# Interface edits in a nanobody designed against a PAS domain-containing protein

Target, a PAS domain-containing protein from Limimonas halophila: MLSWSGMTTARAVMTVLNGPNPTQASTSGAAATASDDVVAEADLAAFLAYWRKLLAGDAWPRRADLDPVAIPRLLPHVMITKLTPDGRDRVRLAGTRIVDHLGFDPTGSDLHDDRDGRRFTDMCRRLNRHMYQAGAPIYAAGRHVSALGAARESREVVCPLSDSGDRADAAVRCVVFLGSNDPTAGRRDPAGEIVFVHPLALAA

Starting nanobody, numbered sequentially: QVQLQESGGGLVQAGGSLRLSCVASGRTINSNIMVWFRQAPGKERKFVAAINAFSTRYAESVKGRFTISRDNAKNTVHLQMNSLKPEDTAVYYCHSTDSETLRSYWGKGTQVTVSS

Structure prediction before any mutation:
């Protein structure tokens, strides 16, 4: 029997995604034709539900509490960053779908070294600031230029983690990439734009 | 830089109430998460309650007894503590993350002692 907590969490995220003011027809055609990604936007609700199960009375889950075996289908779409004491974001882990999208493995890199401002990594840096300010998960979308020069849209849930137990000092995200790798498609879209940020409730 | 100052602690009998305040200076905290932690002697610091721009969350041990609230005009977060128990005895700390630097800031704490 499915638990009510799992169903409630999924509905809450889907309500935010499909509320009265989301982008019109956002679920109807564009996402269904976007790419060969095996993870869909609805899987972002499952990722959030998983994170919320880890909240066992602490302010934030510990990074060590993440269990790859619990989310194996989502792992290619997951990235973890660590907030340094001086406020920078270092990549600790990036799933294979993210690596393929970037054209390189970003593990070990500093998100603040992105000099273009139009790349997915700069979007991650900017969204991490929103997430840390809220101290809670966010659901967000942004536009960027892929490694192949195509205008793409990312949609993601970014959740806080704590290695210390005393502060949010890491982020885990699950990302879906929309659009086409055709570099002529979507060239008129402004890269570097945050399309939306929806802070999510501290508790389910 | 942000500075946080807690106040309102003291000695109270079990069943009593206290109201803690955390005043921020240096920068506004209106959209920041604000978190109350507490630390009993010899124990690790534990989460009590959090507030961000639109929601609150409480540790299970304080749910229904404690209420966190925010006064944005005074750059202040409050913790109303009702039905206090001896187990609530601790130093209470407020915590925030600076929205520009992402650095963590702590107050110096305020002592709450609940006598039986």
């Amino acid at each position: 029997m499915l638990s009510w907590s799992g169903m409630t969490t999924a509905r809450a995220v889907m309500t935010v995604l499909n509320g009265p003011n989301p982008t019109q027809a956002s679920t109807s055609g564009a996402a269904a034709t976007a790419s060969d990604d095996v993870v869909a936007e609805a899987d972002l609700a499952a990722f959030l539900a998983y994170w919320r199960k880890l909240l066992a009375g602490d302010a934030w889950p510990r990074r060590a509490d993440l269990d790859p075996v619990a989310i194996p289908r989502l792992l290619p779409h997951v990235m973890i960053t660590k907030l340094t004491p001086d406020g920078r974001d270092r990549v600790r882990l990036a799933g294979t779908r993210i690596v393929d999208h970037l054209g390189f493995d970003p593990t070990g890199s500093d998100l603040h070294d992105d000099r273009d401002g139009r790349r997915f990594t700069d979007m991650c840096r900017r969204l991490n600031r929103h997430m840390y300010q809220a101290g809670a998960p966010i659901y967000a979308a942004g536009r960027h230029v892929s490694a192949l020069g195509a205008a793409r849209e990312s949609r993601e849930v970014v959740c806080p983690l704590s290695d210390s137990g005393d502060r949010a000092d890491a982020a885990v995200r699950c990302v879906v990439f929309l659009g086409s790798n055709d570099p002529t498609a979507g060239r008129r879209d402004p890269a570097g734009e945050i399309v939306f940020v929806h802070p999510l409730a501290l508790a389910a | 830089q942000v500075q946080l100052q807690e106040s309102g602690g003291g000695l109270v009998q079990a069943g009593g109430s206290l109201r803690l305040s955390c005043v921020a200076s240096g920068r506004t905290i209106n959209s920041n998460i604000m978190v109350w932690f507490r630390q009993a002697p010899g124990k690790e610091r534990k989460f009590v309650a959090a507030i961000n721009a639109f929601s609150t969350r409480y540790a299970e041990s304080v749910k229904g007894r404690f209420t966190i609230s925010r006064d944005n005009a005074k750059n202040t977060v409050h913790l109303q503590m009702n039905s206090l128990k001896p187990e609530d005895t601790a130093v209470y700390y407020c915590h925030s993350t600076d929205s520009e630097t992402l650095r963590s800031y702590w107050g110096k704490g305020t002592q709450v002692t609940v006598s039986s």

All structures and binding effects described here were computed, and none was measured in a laboratory.

## 1. S55L, S99N and L102K

For S55L, S99N and L102K, the model indicated greatly impaired binding, and the starting sequence remained the working design. The variant could not be placed reliably. In CDR2, S55 had hydrogen-bonded to the backbone of target L202, which a leucine side chain cannot do. In CDR3, S99 had contacted target R129 and Q133, and L102 had rested against target L83, R129 and Y132, where lysine might be repelled by the arginine.

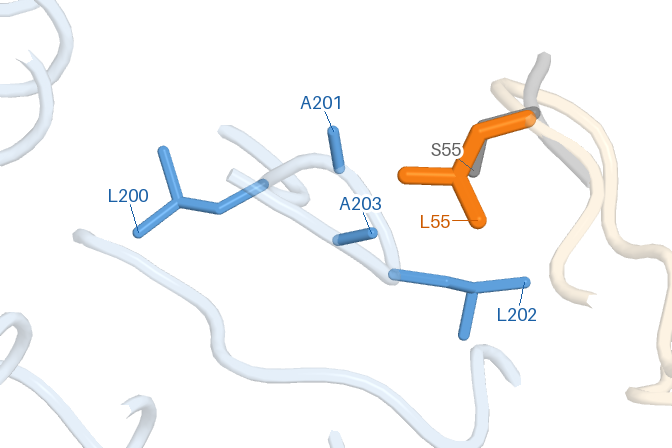
S55L superposed on the earlier pose near target L200 to A203, with the old side chain gray, the new one orange and target residues blue. The close-ups each come from a single predicted structure, whose polar contacts are dashed; the text counts only contacts that most of the models share.

## 2. S31N, A53I and S99G

S31N, A53I and S99G were together predicted to be favorable for binding, and the variant became the working design. The contacts did not explain the gain. CDR1 residue 31 lost its hydrogen bond to target Q133, residue 99 lost its backbone bond to target R129, and binder F54 left target L200. Residue 53 made no lasting contact in either form.

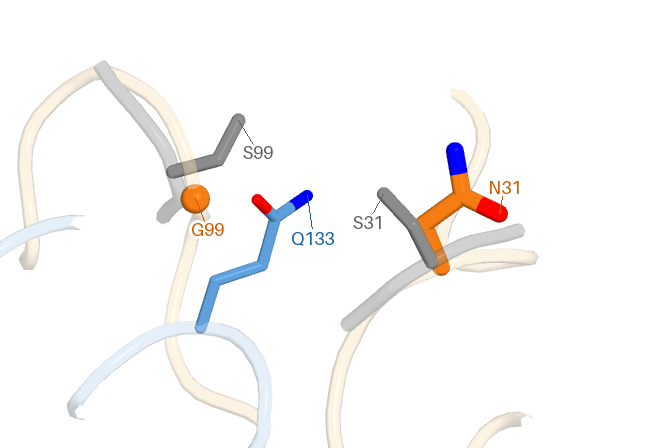
S99G and S31N beside target Q133.

## 3. N32D, I33T and I51V

Where N32D, I33T and I51V were made, predicted affinity fell steeply, and the edits were dropped. No binding mode was well defined. Binder N32 and I51 had only grazed the target, whereas I33 had lain against target A134 and G135 and formed a backbone-to-backbone hydrogen bond with Q133. The smaller, polar threonine may have supported this close fit less well.

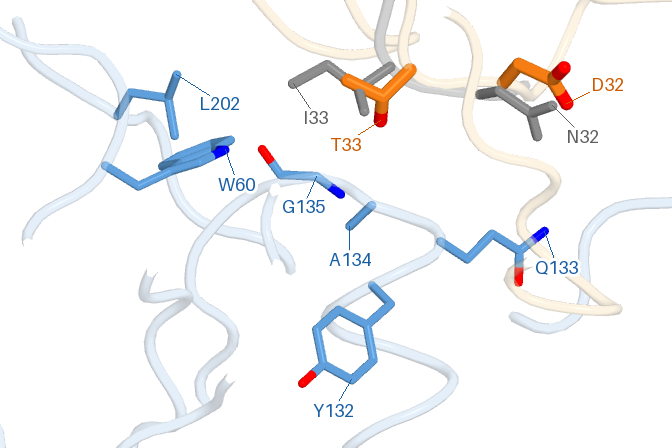
I33T and N32D with target W60, Y132 to G135 and L202.

## 4. I53A and F54V

Adding I53A and F54V was expected to make binding much tighter, and both edits were carried forward. The restored A53, like the isoleucine, had no persistent target contact. V54 met target P199, as the phenylalanine had. A compact hydrophobic group evidently sufficed at this strand residue, but the contacts revealed neither why the gain was so large nor which edit produced it.

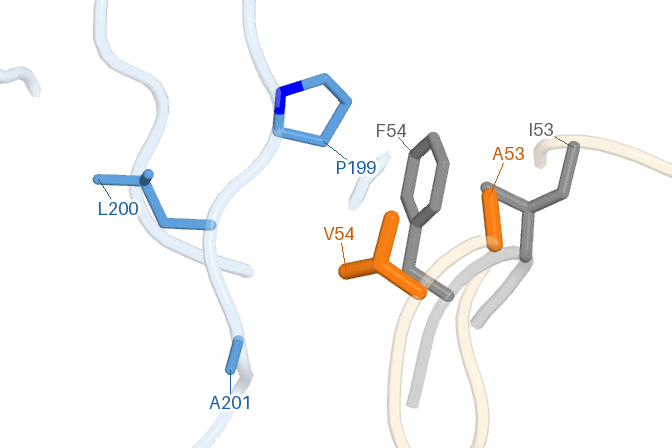
F54V and I53A near target P199, L200 and A201.

## 5. N32D and V35I

Given N32D and V35I, the variant was expected to fall far short of the working design in binding, and it was set aside. Its position on the target was uncertain. In the working design, N32 now hydrogen-bonded to target Q133, and V35 sat against target W60. Aspartate lacks the amide donor of asparagine, and isoleucine may have crowded the tryptophan.

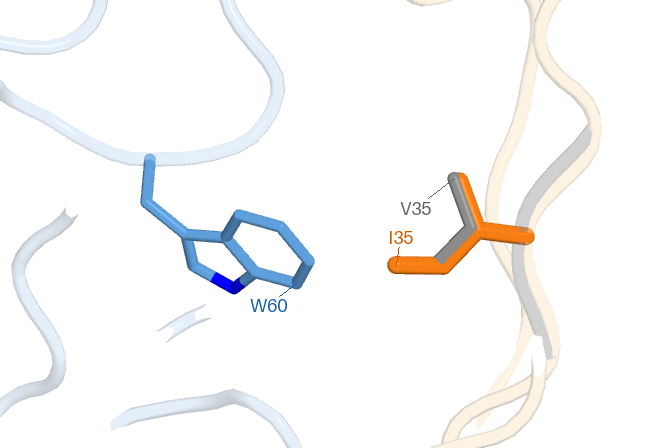
V35I superposed on the earlier pose beside target W60.

## 6. N31S, N32Y and L102F

N31S, N32Y and L102F were jointly predicted to be strongly affinity-reducing and were not kept. The model found no dependable arrangement. Binder N31 had been peripheral, but N32 had bonded to target Q133, and L102 had fitted among target L83, R129 and Y132 with a backbone bond to R167. A rigid aromatic ring may have been hard to accommodate at either 32 or 102.

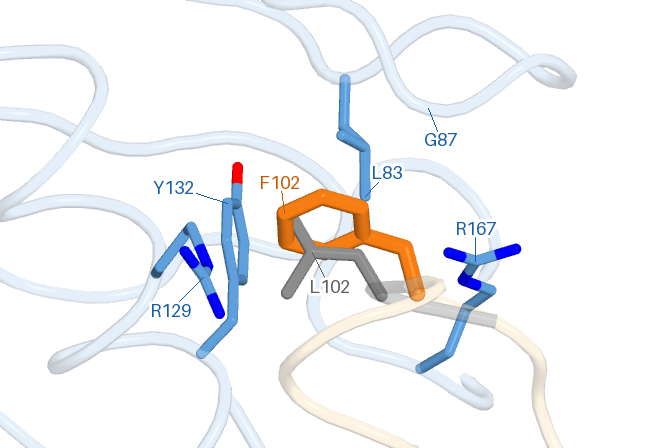
L102F among target L83, G87, R129, Y132 and R167.

## 7. R57K, G99Y and L102S

For R57K, G99Y and L102S, the model indicated improved binding, and this variant became the working design. Glycine had offered little contact, whereas Y99 lay against target L83 and Y132 and hydrogen-bonded to the backbone of A168. S102 gave up the leucine's hydrophobic contacts, kept its backbone bond to target R167, and added hydrogen bonds to R167 and the P85 backbone. The tyrosine thus appeared to take over surface vacated by leucine. Binder H95 also gained a bond to the backbone of target D166.

In CDR2, K57 stayed against target L202 and A203 but lost the arginine's bonds to the backbone of target A56, D58 and A59. Binder N32 and V35 also loosened from their partners. The CDR3 rearrangement plausibly outweighed these losses, although no edit was tested alone.

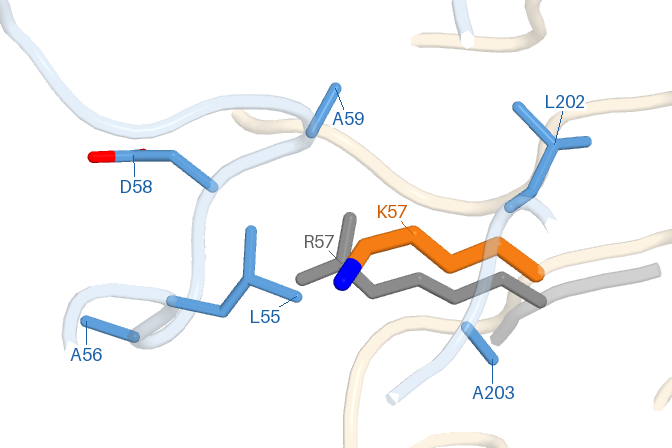
R57K with target L55, A56, D58, A59, L202 and A203.

## 8. I33L, I51K and S104I

I33L, I51K and S104I were predicted to be highly unfavorable for binding and were discarded. No trustworthy complex emerged. Leucine changed the branching of I33, which had fitted against target W60, A134 and G135. Lysine put a charge at the normally inward-facing binder position 51, and I104 lacked the hydroxyl of a serine that had bonded to target R167. Any of these could have contributed.

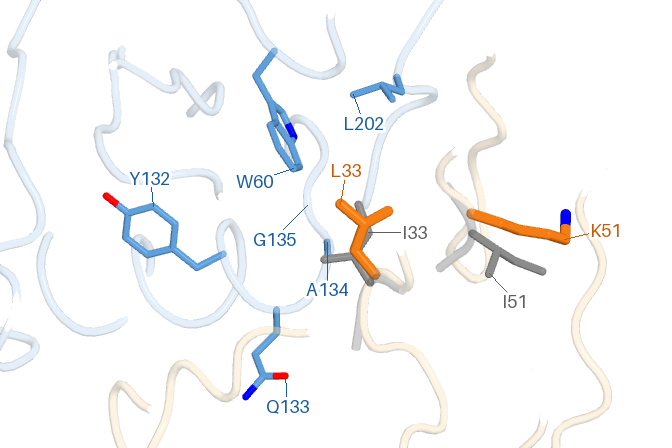
I33L and I51K with target W60, Y132 to G135 and L202.

## 9. A50P and T97L

Where A50P and T97L were introduced, computed affinity dropped sharply, so the working design stood. The binding orientation was unresolved. A50 had only brushed target L202, but proline removes a backbone hydrogen-bond donor and may have distorted the binder strand entering CDR2. T97 had rested against target R167, where leucine may have been too large.

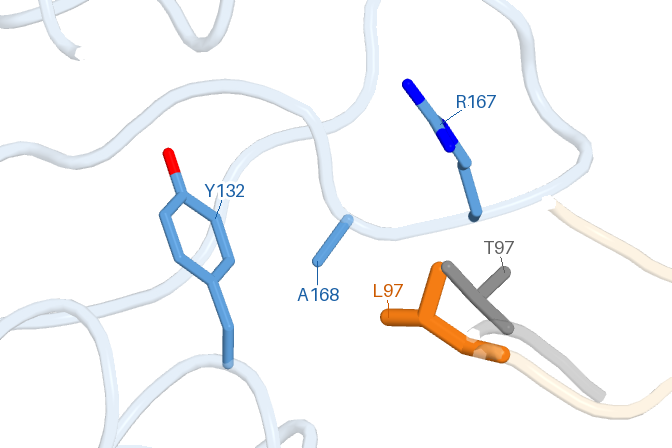
T97L superposed on the earlier pose near target Y132, R167 and A168.

## 10. N32R and V35A

Adding N32R and V35A was expected to make binding much weaker, and neither was retained. The variant had no reliable placement. By this stage N32 and V35 made only glancing contact with target Q133 and W60, respectively, so lost contacts explained little. Shortening V35 might instead have weakened support within the nanobody.

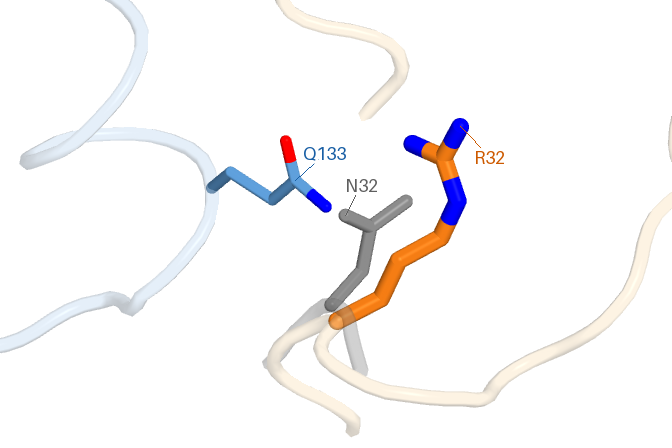
N32R beside target Q133.

## 11. Y99N, S102I and S104I

Given Y99N, S102I and S104I, the variant was expected to bind far less well than the working design, and it was rejected. N99 touched target Q133 but lacked the tyrosine's contacts with L83, Y132 and A168. I102 covered target L83, R129 and Y132, much as leucine had, yet kept only the backbone bond to R167. I104 touched that arginine without bonding to it. Although binder N32 regained its bond to target Q133, this apparently did not offset the depleted polar network of CDR3.

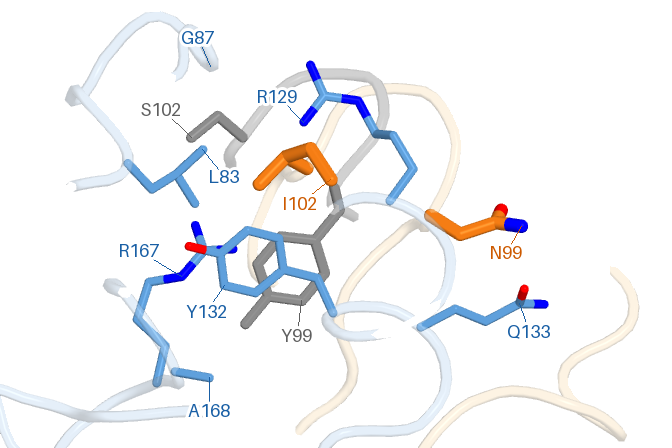
S102I and Y99N with target L83, R129, Y132, Q133, R167 and A168.

## 12. N52L, K57R and Y99H

N52L, K57R and Y99H were collectively predicted to be strongly affinity-reducing, leaving the working design unchanged. The model could not settle on a complex. N52 had hydrogen-bonded to the backbone of target A134, an interaction unavailable to a leucine side chain. Histidine may have been too short to reach target A168 as Y99 had. R57 had been accommodated in earlier designs and was a less likely cause.

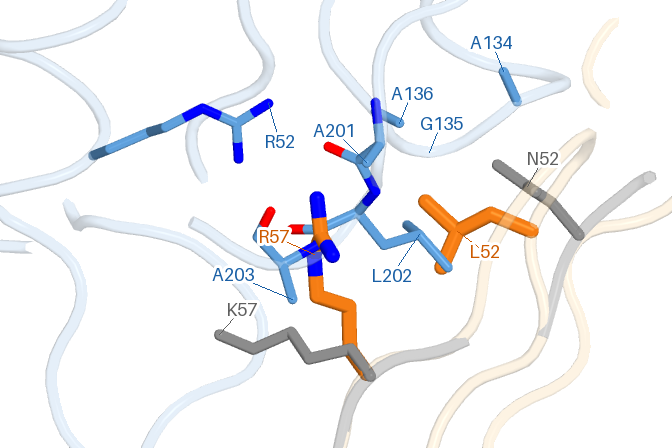
K57R and N52L superposed on the earlier pose near target R52, A134 to A136 and A201 to A203.

## 13. N32R, K57R and S102M

For N32R, K57R and S102M, the model indicated essentially unaltered binding, and the working design was kept. R32 hydrogen-bonded to target Q133, and R57 recovered the bonds to the backbone of target A56, D58 and A59. M102 traded the serine's side-chain bonds for contact with target L83, P85 and G87, retaining the backbone bond to R167. Gains and losses may have balanced. The tolerance of N32R here suggested that V35A, or its pairing with N32R, had caused the decline in variant 10.

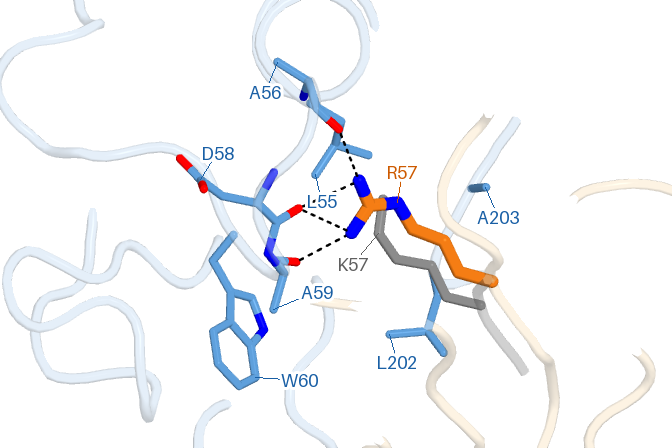
K57R with target L55, A56, D58 to W60, L202 and A203.

## 14. N31D and N52S

N31D and N52S were predicted to be very unfavorable for binding and were not adopted. Residue 31 remained marginal, but the shorter S52 lost the hydrogen bond to the backbone of target A134 and the contact with L202. Binder I33 also lost its hold on target Q133 and A134, and K57 left target A203, while Y99 gained contact with target A168. This pattern suggested that N52 helped seat both CDR1 and CDR2, although an effect of the new charge at 31 could not be excluded.

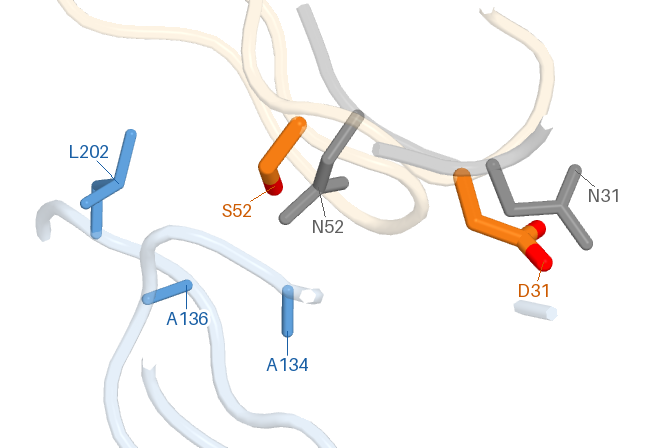
N52S and N31D near target A134, A136 and L202.

## 15. I33N, E100I and S102Q

Where I33N, E100I and S102Q were made, predicted affinity fell markedly, and the edits were dropped. The variant's placement was again uncertain. Asparagine put a polar group where I33 had met the nonpolar surface of target W60, A134 and G135. Glutamine may have been unable to reproduce the short-range bonds of S102 to target P85 and R167. E100 had only skimmed target R129, although its charge may have complemented that arginine.

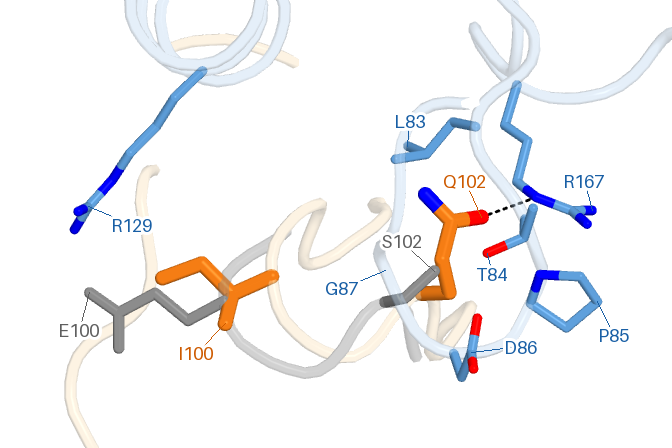
S102Q and E100I with target L83 to G87, R129 and R167.

## Final design and target preferences

Variant 7 was the best design overall, with a confidently modelled interface and far better predicted binding than the start. Its net edits were S31N, F54V, R57K, S99Y and L102S.

Final nanobody: QVQLQESGGGLVQAGGSLRLSCVASGRTINNNIMVWFRQAPGKERKFVAAINAVSTKYAESVKGRFTISRDNAKNTVHLQMNSLKPEDTAVYYCHSTDYETSRSYWGKGTQVTVSS

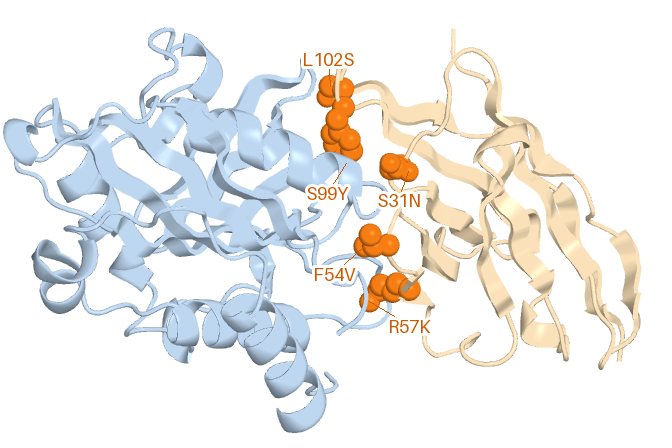
The whole final complex, with the target pale blue, the binder pale orange and side chains that differ from the start as orange spheres.

The predictions favored a binder that anchored the target helix end at Q133 and A134 with a branched hydrophobic I33 and a hydrogen-bonding N52. Along target P199 to A203, they favored a compact V54, a small polar S55 and a long basic residue, lysine or arginine, at 57. In CDR3, they favored an aromatic Y99 against target L83 and Y132, with H95, T97, S102 and S104 engaging the D166 and R167 loop. Methionine was also tolerated at 102. Framework aromatics completed the interface, with F47 on target D58 and A59, and F37 and W106 on target D166.

The predictions disfavored every variant that replaced binder I33, V35, I51, N52 or S104, as well as those with aspartate at 32 or with asparagine or histidine at 99. Because edits always came in groups, these preferences were inferred from combinations and were not established for single residues.